# Reading a nanobody interface with ammonia monooxygenase

A tryptophan in a loop is the most distinctive residue of this site on ammonia monooxygenase, where loops flank strands bearing both hydrophobic and charged side chains. The binder is a 123-residue nanobody with three binding loops, CDR1, CDR2 and CDR3.

Target sequence: MSGFVRLSPVLERSGDKIFFECPGCQMLHGINVESDAYPRWTWNGSVDRPTFQPSVLVRYPWRLLASGEREQVTCHSFVTDGRIQFLDDCTHALAGQTVDLPELES

Starting binder: EVQLVESGGGLVQPGGSLRLSCAASGFTFSRFFMGWFRQAPGQEREFVALISNTGDSTDYSDSARGRFTISRDNAKNTVYLQMNSLKPEDTGVYFCAALILGSFGGRYDDAYWGQGTQVTVSS

The predicted pose of the binder on its target:
């Protein structure tokens, strides 16, 4: 069974993964907190003010630039005490900023 | 329960076209990147096309670029792959995927997968 269970206004679970909304990417990120599979994050167990370690690094589809080069899309963050801190290597508008985790859509 | 159901495969002559559809349910479709992958017998599953959750950004393998178009309709929870100028090397099972993006970037094998639809390009 691969359904989603709401844990709090900011977290959902499906299987061994915890999902949160990334305001930089405007999509859900899913991280492994339970299985032996690599990679695995440690979680402070808080559903309202989660902390995950280590950082969350997500790279997704390359974008072809007018120059003919490909730009890799990068989202790199720390989630601490219910806030998401974006590192400077992010390619989206929230690079270098820290914001609260957004509430998930119902 | 997450479900992805592909359709639209079939037998087509070289140079022909097919449109694949993937109907999704059991998750918040508009919050997931979606992709199409394919697998020929005896080969690893390979990336074909990817579309962002909003549909604003797409990416394609080198072999698909210029011939295939991925699109999505978030109101219908459906992702599409329009395949034009088909070649025998495009033959394979095509899988729809809802990507789980929360680990090292560039990995497409952590996903919810459909069962696949067969595409055969032969004269």
């Amino acid at each position: 069974m691969s359904g989603f269970v709401r844990l709090s206004p900011v977290l959902e679970r499906s299987g061994d993964k915890i999902f949160f909304e990334c305001p930089g990417c405007q999509m859900l990120h899913g991280i492994n907190v339970e299985s032996d599979a690599y990679p695995r994050w440690t979680w402070n167990g808080s559903v309202d003010r989660p902390t995950f370690q280590p950082s969350v690094l997500v790279r997704y589809p390359w974008r072809l630039l007018a120059s003919g080069e490909r730009e890799q899309v990068t989202c790199h963050s720390f989630v601490t005490d219910g806030r998401i801190q974006f590192l400077d290597d992010c390619t989206h508008a929230l690079a270098g900023q820290t914001v609260d985790l957004p509430e998930l859509e119902s | 329960e997450v479900q992805l159901v592909e359709s639209g495969g079939g037998l087509v002559q070289p140079g022909g076209s097919l449109r694949l559809s993937c109907a999704a349910s059991g998750f918040t479709f508009s919050r997931f990147f979606m992709g199409w992958f394919r697998q020929a017998p005896g080969q690893e599953r390979e990336f074909v096309a990817l579309i962002s959750n909003t549909g604003d950004s797409t990416d394609y393998s080198d072999s698909a670029r210029g011939r295939f178009t991925i699109s999505r309709d978030n109101a219908k929870n459906t992702v599409y792959l329009q395949m034009n100028s088909l070649k025998p090397e495009d033959t394979g099972v095509y899988f729809c995927a809802a990507l789980i993006l929360g680990s090292f970037g560039g990995r497409y094998d952590d996903a919810y997968w459909g069962q696949g639809t067969q595409v055969t390009v032969s004269s």

All structures and outcomes here are computed rather than measured, with the effect of each mutation inferred from a predicted interface. Each mutant is built on, and compared with, the best design so far, called the working design. Numbering runs sequentially along each chain and follows no antibody convention.

## F33I

Bearing F33I, the binder is predicted to bind the target more strongly. In CDR1, phenylalanine rests against target M27 and Y60. Isoleucine keeps both and adds target W62, suggesting that a branched aliphatic side chain fits this hydrophobic patch better. The gain comes despite a lost hydrogen bond between binder L101 and target H29. F33I is carried forward.

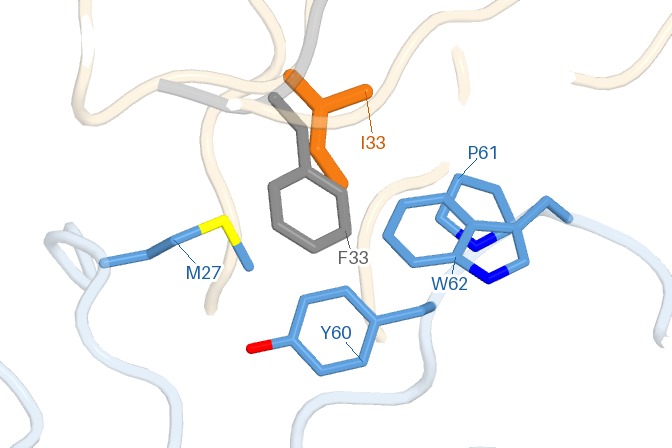
F33I with target M27, Y60, P61 and W62, showing the old side chain in gray, the new in orange and target residues in blue. Only one of the repeated predictions is pictured each time, with dashes for its possible hydrogen bonds; a bond that most other predictions lack is treated as absent in the text.

## L50M

In silico, L50M should leave affinity about the same. This CDR2 leucine has no consistent target contact, whereas methionine reaches target Y60, P61 and W62. The cost of ordering a flexible side chain may cancel the benefit of the extra contact. The working design keeps L50.

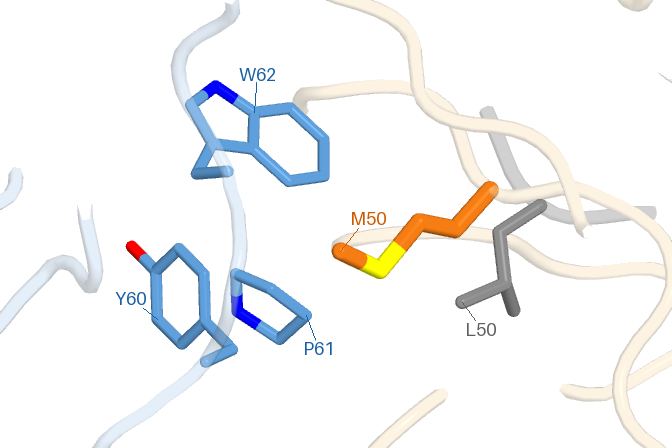
L50M beside target Y60, P61 and W62.

## R31K/F104Y

Introduced together, R31K/F104Y greatly improves predicted binding. In CDR1, lysine retains arginine's salt bridges to target E21 and E105, adds contact with target M27, and trades a hydrogen bond to the target's Q26 backbone for a main-chain pairing with its L28. In CDR3, tyrosine stays against target P39 while exchanging target Y38 for L57. Lysine may seat CDR1 better along the strand, but neither mutation can be credited separately. Both join the working design.

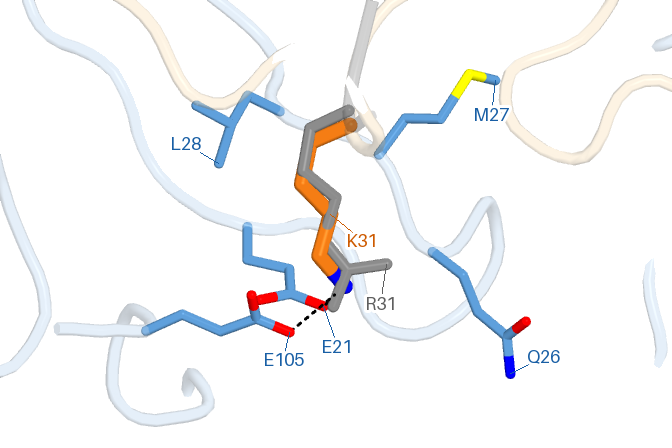
R31K with target E21, Q26, M27, L28 and E105.

## I100L

In the I100L mutant, the modelled interaction is much weaker. Isoleucine in CDR3 lies against target K17, F19 and G30, and leucine loses the last of these. Binder L101 also parts from target M27, and binder Y112 from target F19. Since the two side chains are isomers, shape is the likely cause. I100 stays.

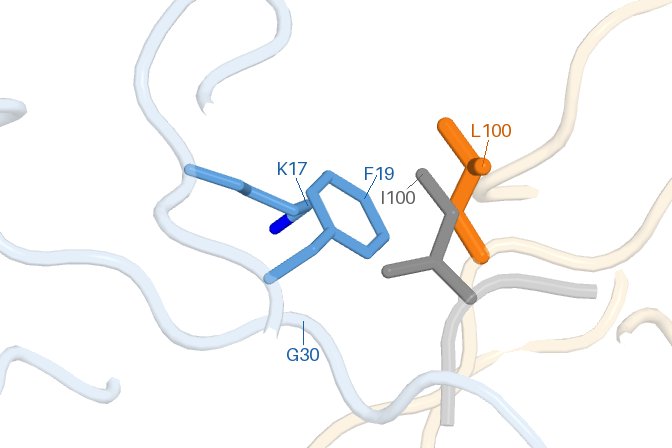
I100L near target K17, F19 and G30.

## I33A

I33A is flagged for a possible loss of predicted affinity. Where isoleucine spans target M27, Y60 and W62, alanine only grazes M27, and binder Y104 loses target L57 as well. A methyl group is probably too small to fill this patch, and the working design keeps I33.

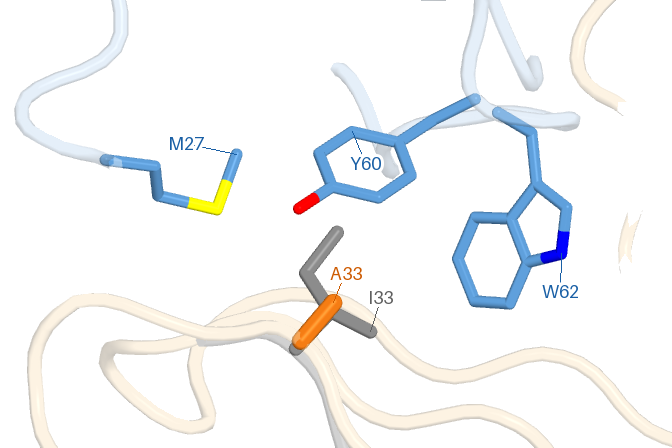
I33A with target M27, Y60 and W62.

## I100V/G102R

The I100V/G102R complex is predicted to be less tight than that of the working design. Valine preserves the contacts with target K17, F19 and G30. Nearby in CDR3, glycine lightly brushes a hydrophobic patch that includes target I31, W41 and V58. Arginine lies against target Y60 instead, while binder L101 loses that contact. A long, charged side chain may suit this spot poorly, though the smaller valine could also contribute. Neither is kept.

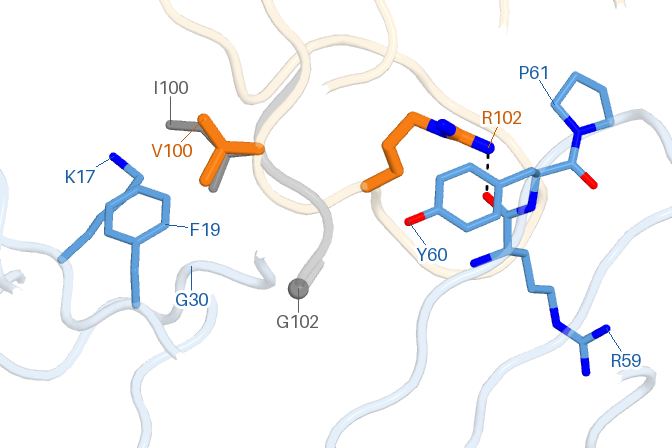
I100V/G102R with target K17, F19, G30 and Y60, the old binder overlaid on the new pose.

## G102P

With G102P, the binder is expected to hold the target more strongly. Proline turns glycine's glancing contacts into close packing with target I31, W41, V56 and V58. Its compact, nonpolar ring plausibly fills the patch while stiffening CDR3. Some contacts lapse elsewhere, including binder L101 with target M27 and binder Y104 with target L57. G102P is carried forward.

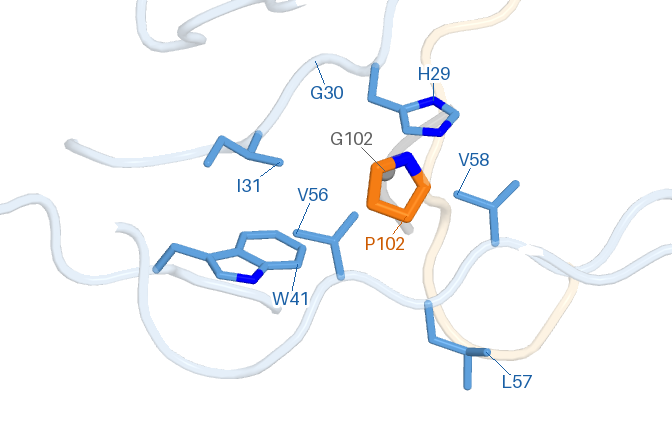
G102P among target I31, W41, V56 and V58.

## K31M/S52W

By computation, K31M/S52W should lower affinity. Methionine keeps the main-chain hydrogen bond with target L28 but cannot form lysine's salt bridges to target E21 and E105. In CDR2, tryptophan exchanges serine's contact with target W62 for target M27, Y60, R63 and V73, and binder I33 and S57 also lose W62. Either the missing charge or the added bulk could be responsible, and both mutations are dropped.

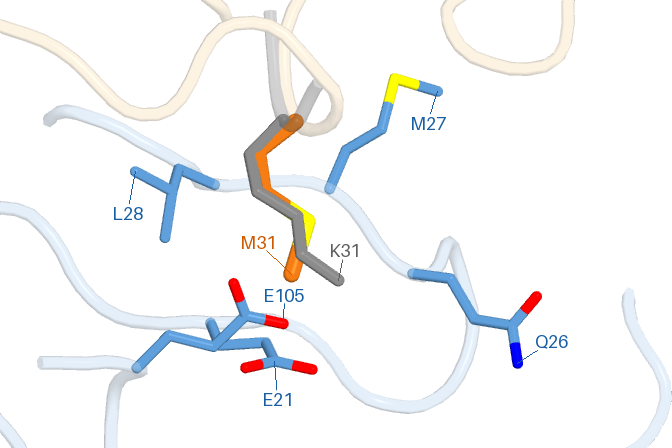
K31M with target E21, M27, L28 and E105.

## K31N

When introduced into this binder, K31N severely impairs predicted binding. Asparagine still touches target M27 and L28 and keeps the main-chain hydrogen bond, but the salt bridges to target E21 and E105 vanish. Binder Y112 also loses target F19. This single mutation points more directly to a need for positive charge here, so K31 stays.

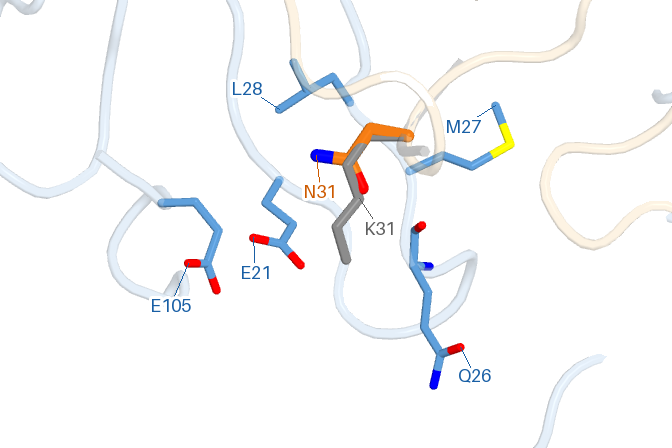
K31N beside target E21, M27, L28 and E105.

## I100Y

In the I100Y mutant, the computed interaction is greatly weakened. Tyrosine still meets target K17, F19 and G30 and gains a main-chain hydrogen bond with G30. However, binder L101 loses its own bond to that glycine, along with its contact with target Y60. The large ring may shift CDR3 along the strand, consistent with the sensitivity to shape seen with leucine. I100 is retained.

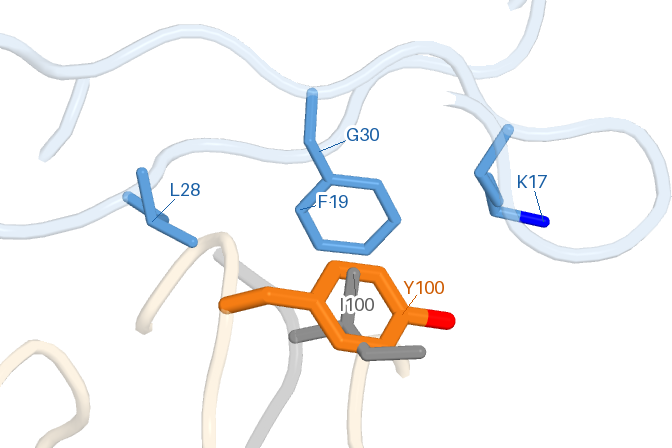
I100Y with target K17, F19, L28 and G30.

## K31Y/F32V

K31Y/F32V raises a flag for a large loss of predicted affinity. It removes the charge that pairs with target E21 and E105, together with the neighboring CDR1 ring that rests on target F19 and L28. The mutant cannot be placed reliably on the target, so its contacts offer no explanation. The working design is unchanged.

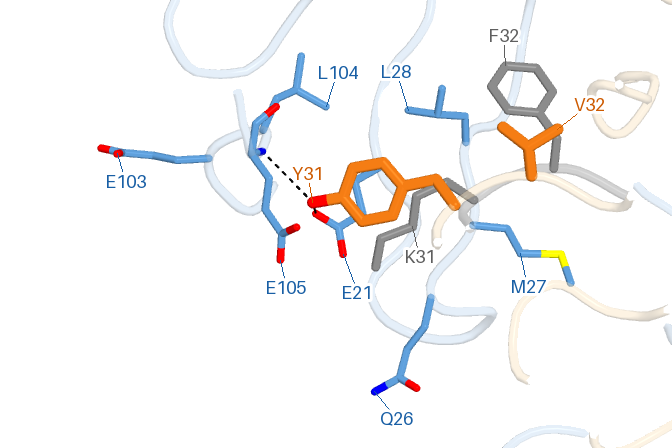
K31Y/F32V with target E21, M27, L28 and E105.

## G26I

The G26I mutant is predicted to bind far less tightly than the working design. Glycine and isoleucine both merely skim target F4, so contacts at this CDR1 position do not explain the result. Elsewhere, binder V2 loses its main-chain bond to target S2, and binder K31 and F32 lose packing with target L28 and F19, respectively. A new salt bridge from binder D59 to target R70 does not appear to compensate. Glycine may permit a loop shape that isoleucine resists, and it stays.

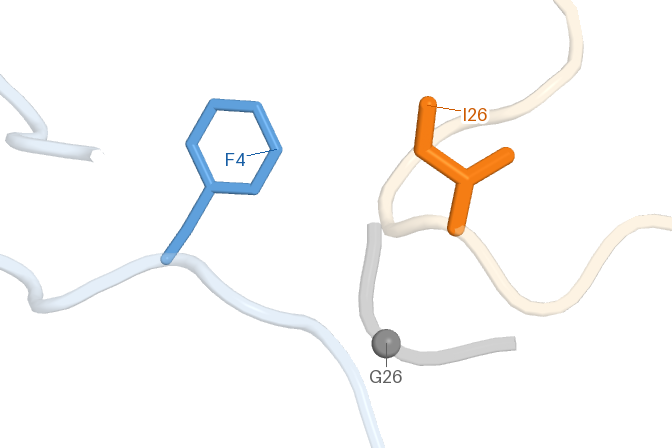
G26I beside target F4.

## I33M/Y104R

Bearing I33M/Y104R, the binder has roughly unchanged predicted affinity. Methionine keeps target Y60 and W62 while swapping M27 for P61, and arginine keeps target P39 but loses Y38. Both binder positions may tolerate some variety, although opposing effects could also be cancelling. Neither mutation is carried forward.

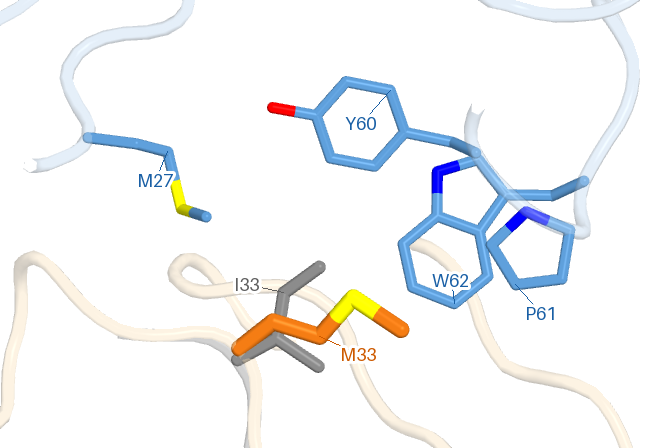
I33M with target M27, Y60, P61 and W62.

## D59R

In silico, D59R should make little difference to affinity. Either side chain at this CDR2 position touches target P61, and the mutant adds packing and a hydrogen bond between binder Y108 and target Y60. Tolerance of a charge reversal suggests that charge matters little here. The working design keeps D59.

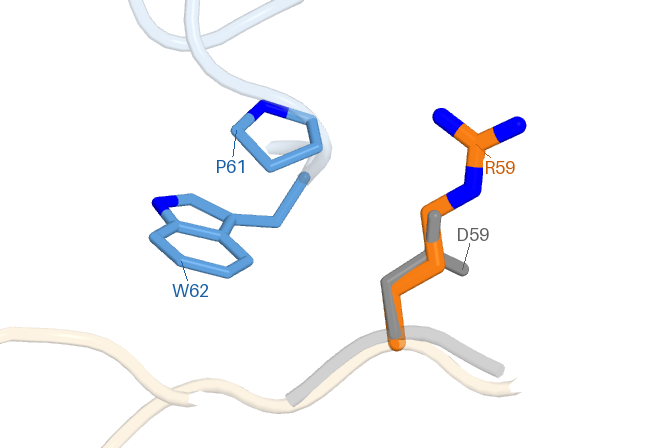
D59R near target P61 and W62.

## F27W

Placed in this binder, F27W sharply impairs modelled binding. The CDR1 phenylalanine sits against target F4, whereas tryptophan finds no lasting partner. Binder V2 also loses its packing and main-chain bond with target S2. The larger ring probably disturbs the fit around the target's N-terminus, and new contacts from binder L50 and D59 to target W62 seem not to offset this. F27 stays.

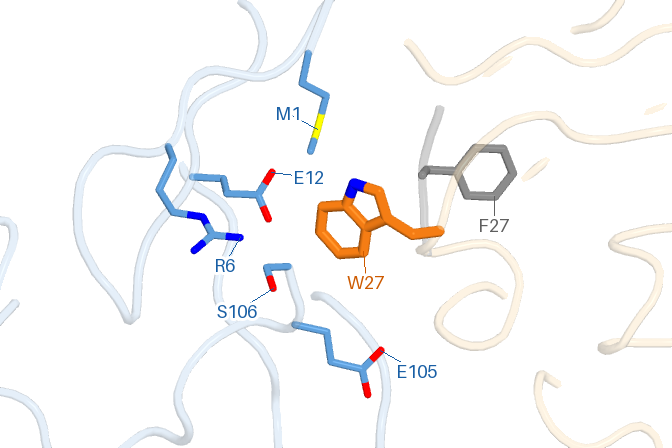
F27W with target M1, R6, E12, E105 and S106, the old binder overlaid on the new pose.

## I51V

In the I51V mutant, the predicted interaction is essentially preserved. Both side chains make only marginal contact with target W62, so trimming this CDR2 residue probably removes little from the interface. The working design retains I51.

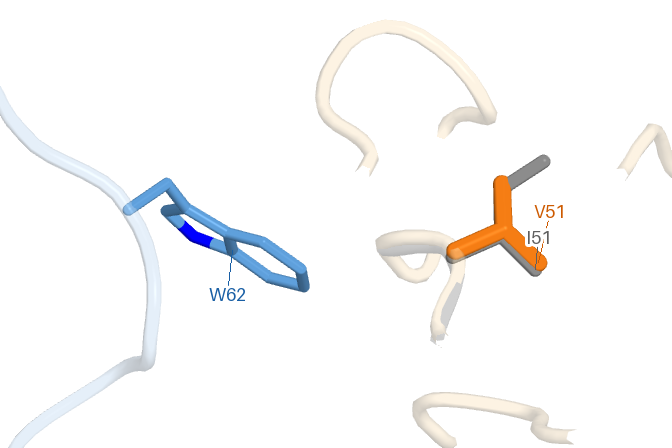
I51V beside target W62.

## N53G/Y112A

The prediction flags N53G/Y112A as a possible affinity loss. In CDR2, glycine gives up asparagine's hydrogen bond to the target Q26 backbone and most of its contact with target M27. In CDR3, tyrosine lies against target S2, F4 and F19 and hydrogen-bonds to target S14, while alanine meets only target M1. Binder V2 loses target S2 too. Either truncation could account for the result, and neither is kept.

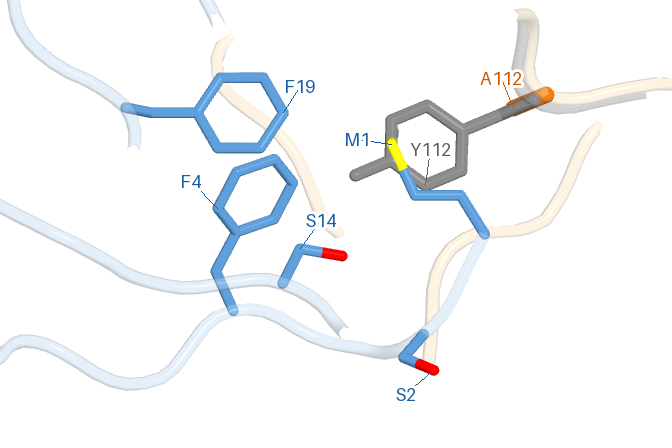
Y112A with target M1, S2, F4, S14 and F19.

## N53L/S57V

The N53L/S57V complex is computed to be less tight than that of the working design. Leucine still touches target M27, but its side chain cannot hydrogen-bond to the target Q26 backbone. Also in CDR2, valine loses serine's contact with target W62 and only brushes target L64. The missing hydrogen bond echoes the previous mutant, although neither isolates its contribution. N53 and S57 remain in the binder.

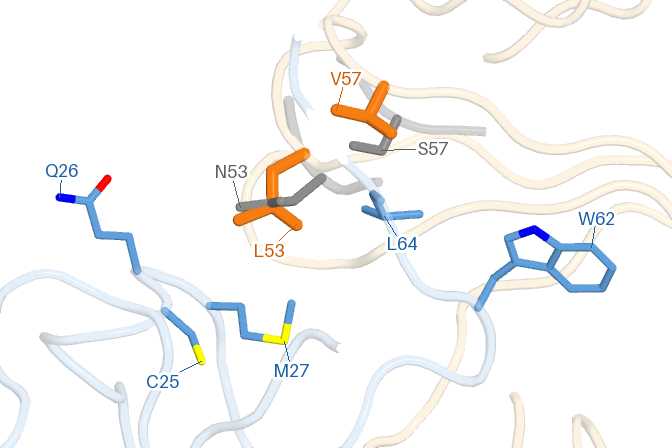
N53L/S57V with target Q26, M27, W62 and L64.

## F32M/Y112S

Carrying F32M/Y112S, the binder is predicted to bind much less strongly. Methionine does not maintain phenylalanine's contacts with target F19 and L28. Serine touches only target M1, forfeiting tyrosine's packing and its hydrogen bond to target S14, and binder V2 again separates from target S2. Removing both aromatic neighbors of target F19 is a plausible cause, though their shares cannot be separated. Both mutations are dropped.

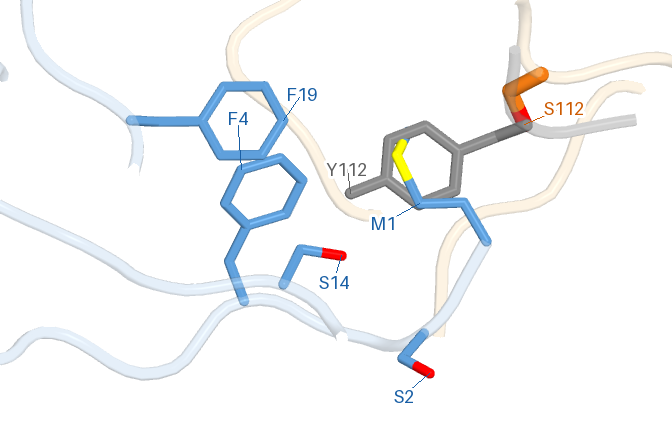
Y112S with target M1, S2, F4, S14 and F19.

## The resulting design: R31K/F33I/G102P/F104Y

The highest-ranked design carries R31K/F33I/G102P/F104Y. Its interface is modelled with confidence, and its predicted binding is far better than that of the starting binder.

Final binder: EVQLVESGGGLVQPGGSLRLSCAASGFTFSKFIMGWFRQAPGQEREFVALISNTGDSTDYSDSARGRFTISRDNAKNTVYLQMNSLKPEDTGVYFCAALILPSYGGRYDDAYWGQGTQVTVSS

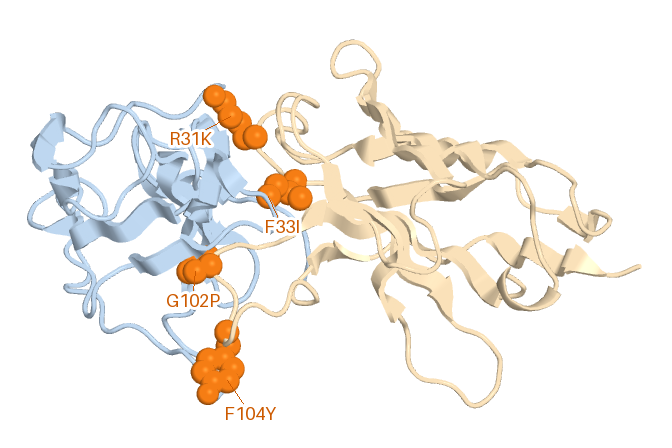
The whole final complex, with the target in pale blue, the binder in pale orange and the side chains of R31K/F33I/G102P/F104Y as orange spheres.

## What this target wants from a binder

In CDR1, the predictions favor a positive charge at position 31, lysine in the best design, facing target E21 and E105. They also favor a medium-sized hydrophobic residue at position 33 against target M27, Y60 and W62. In CDR3, they prefer isoleucine at position 100 over target K17, F19 and G30, and proline at position 102 against target I31, W41, V56 and V58.

Near the target's N-terminus, the predictions favor keeping binder G26 and F27. Paired mutations give less direct support for the binder's aromatic F32 and Y112 around target F19, and for a hydrogen-bond donor at binder position 53. Binder Y104 belongs to the best design, but its own contribution is unresolved.

The changes to avoid in the binder are removing the charge at 31, shrinking 33 to alanine, reshaping 100, and adding bulk at 26 or 27. The mutations tried at 50, 51 and 59 leave predicted affinity about level even where they add contacts, so matching shape and charge appears to count for more than simply touching more of the target.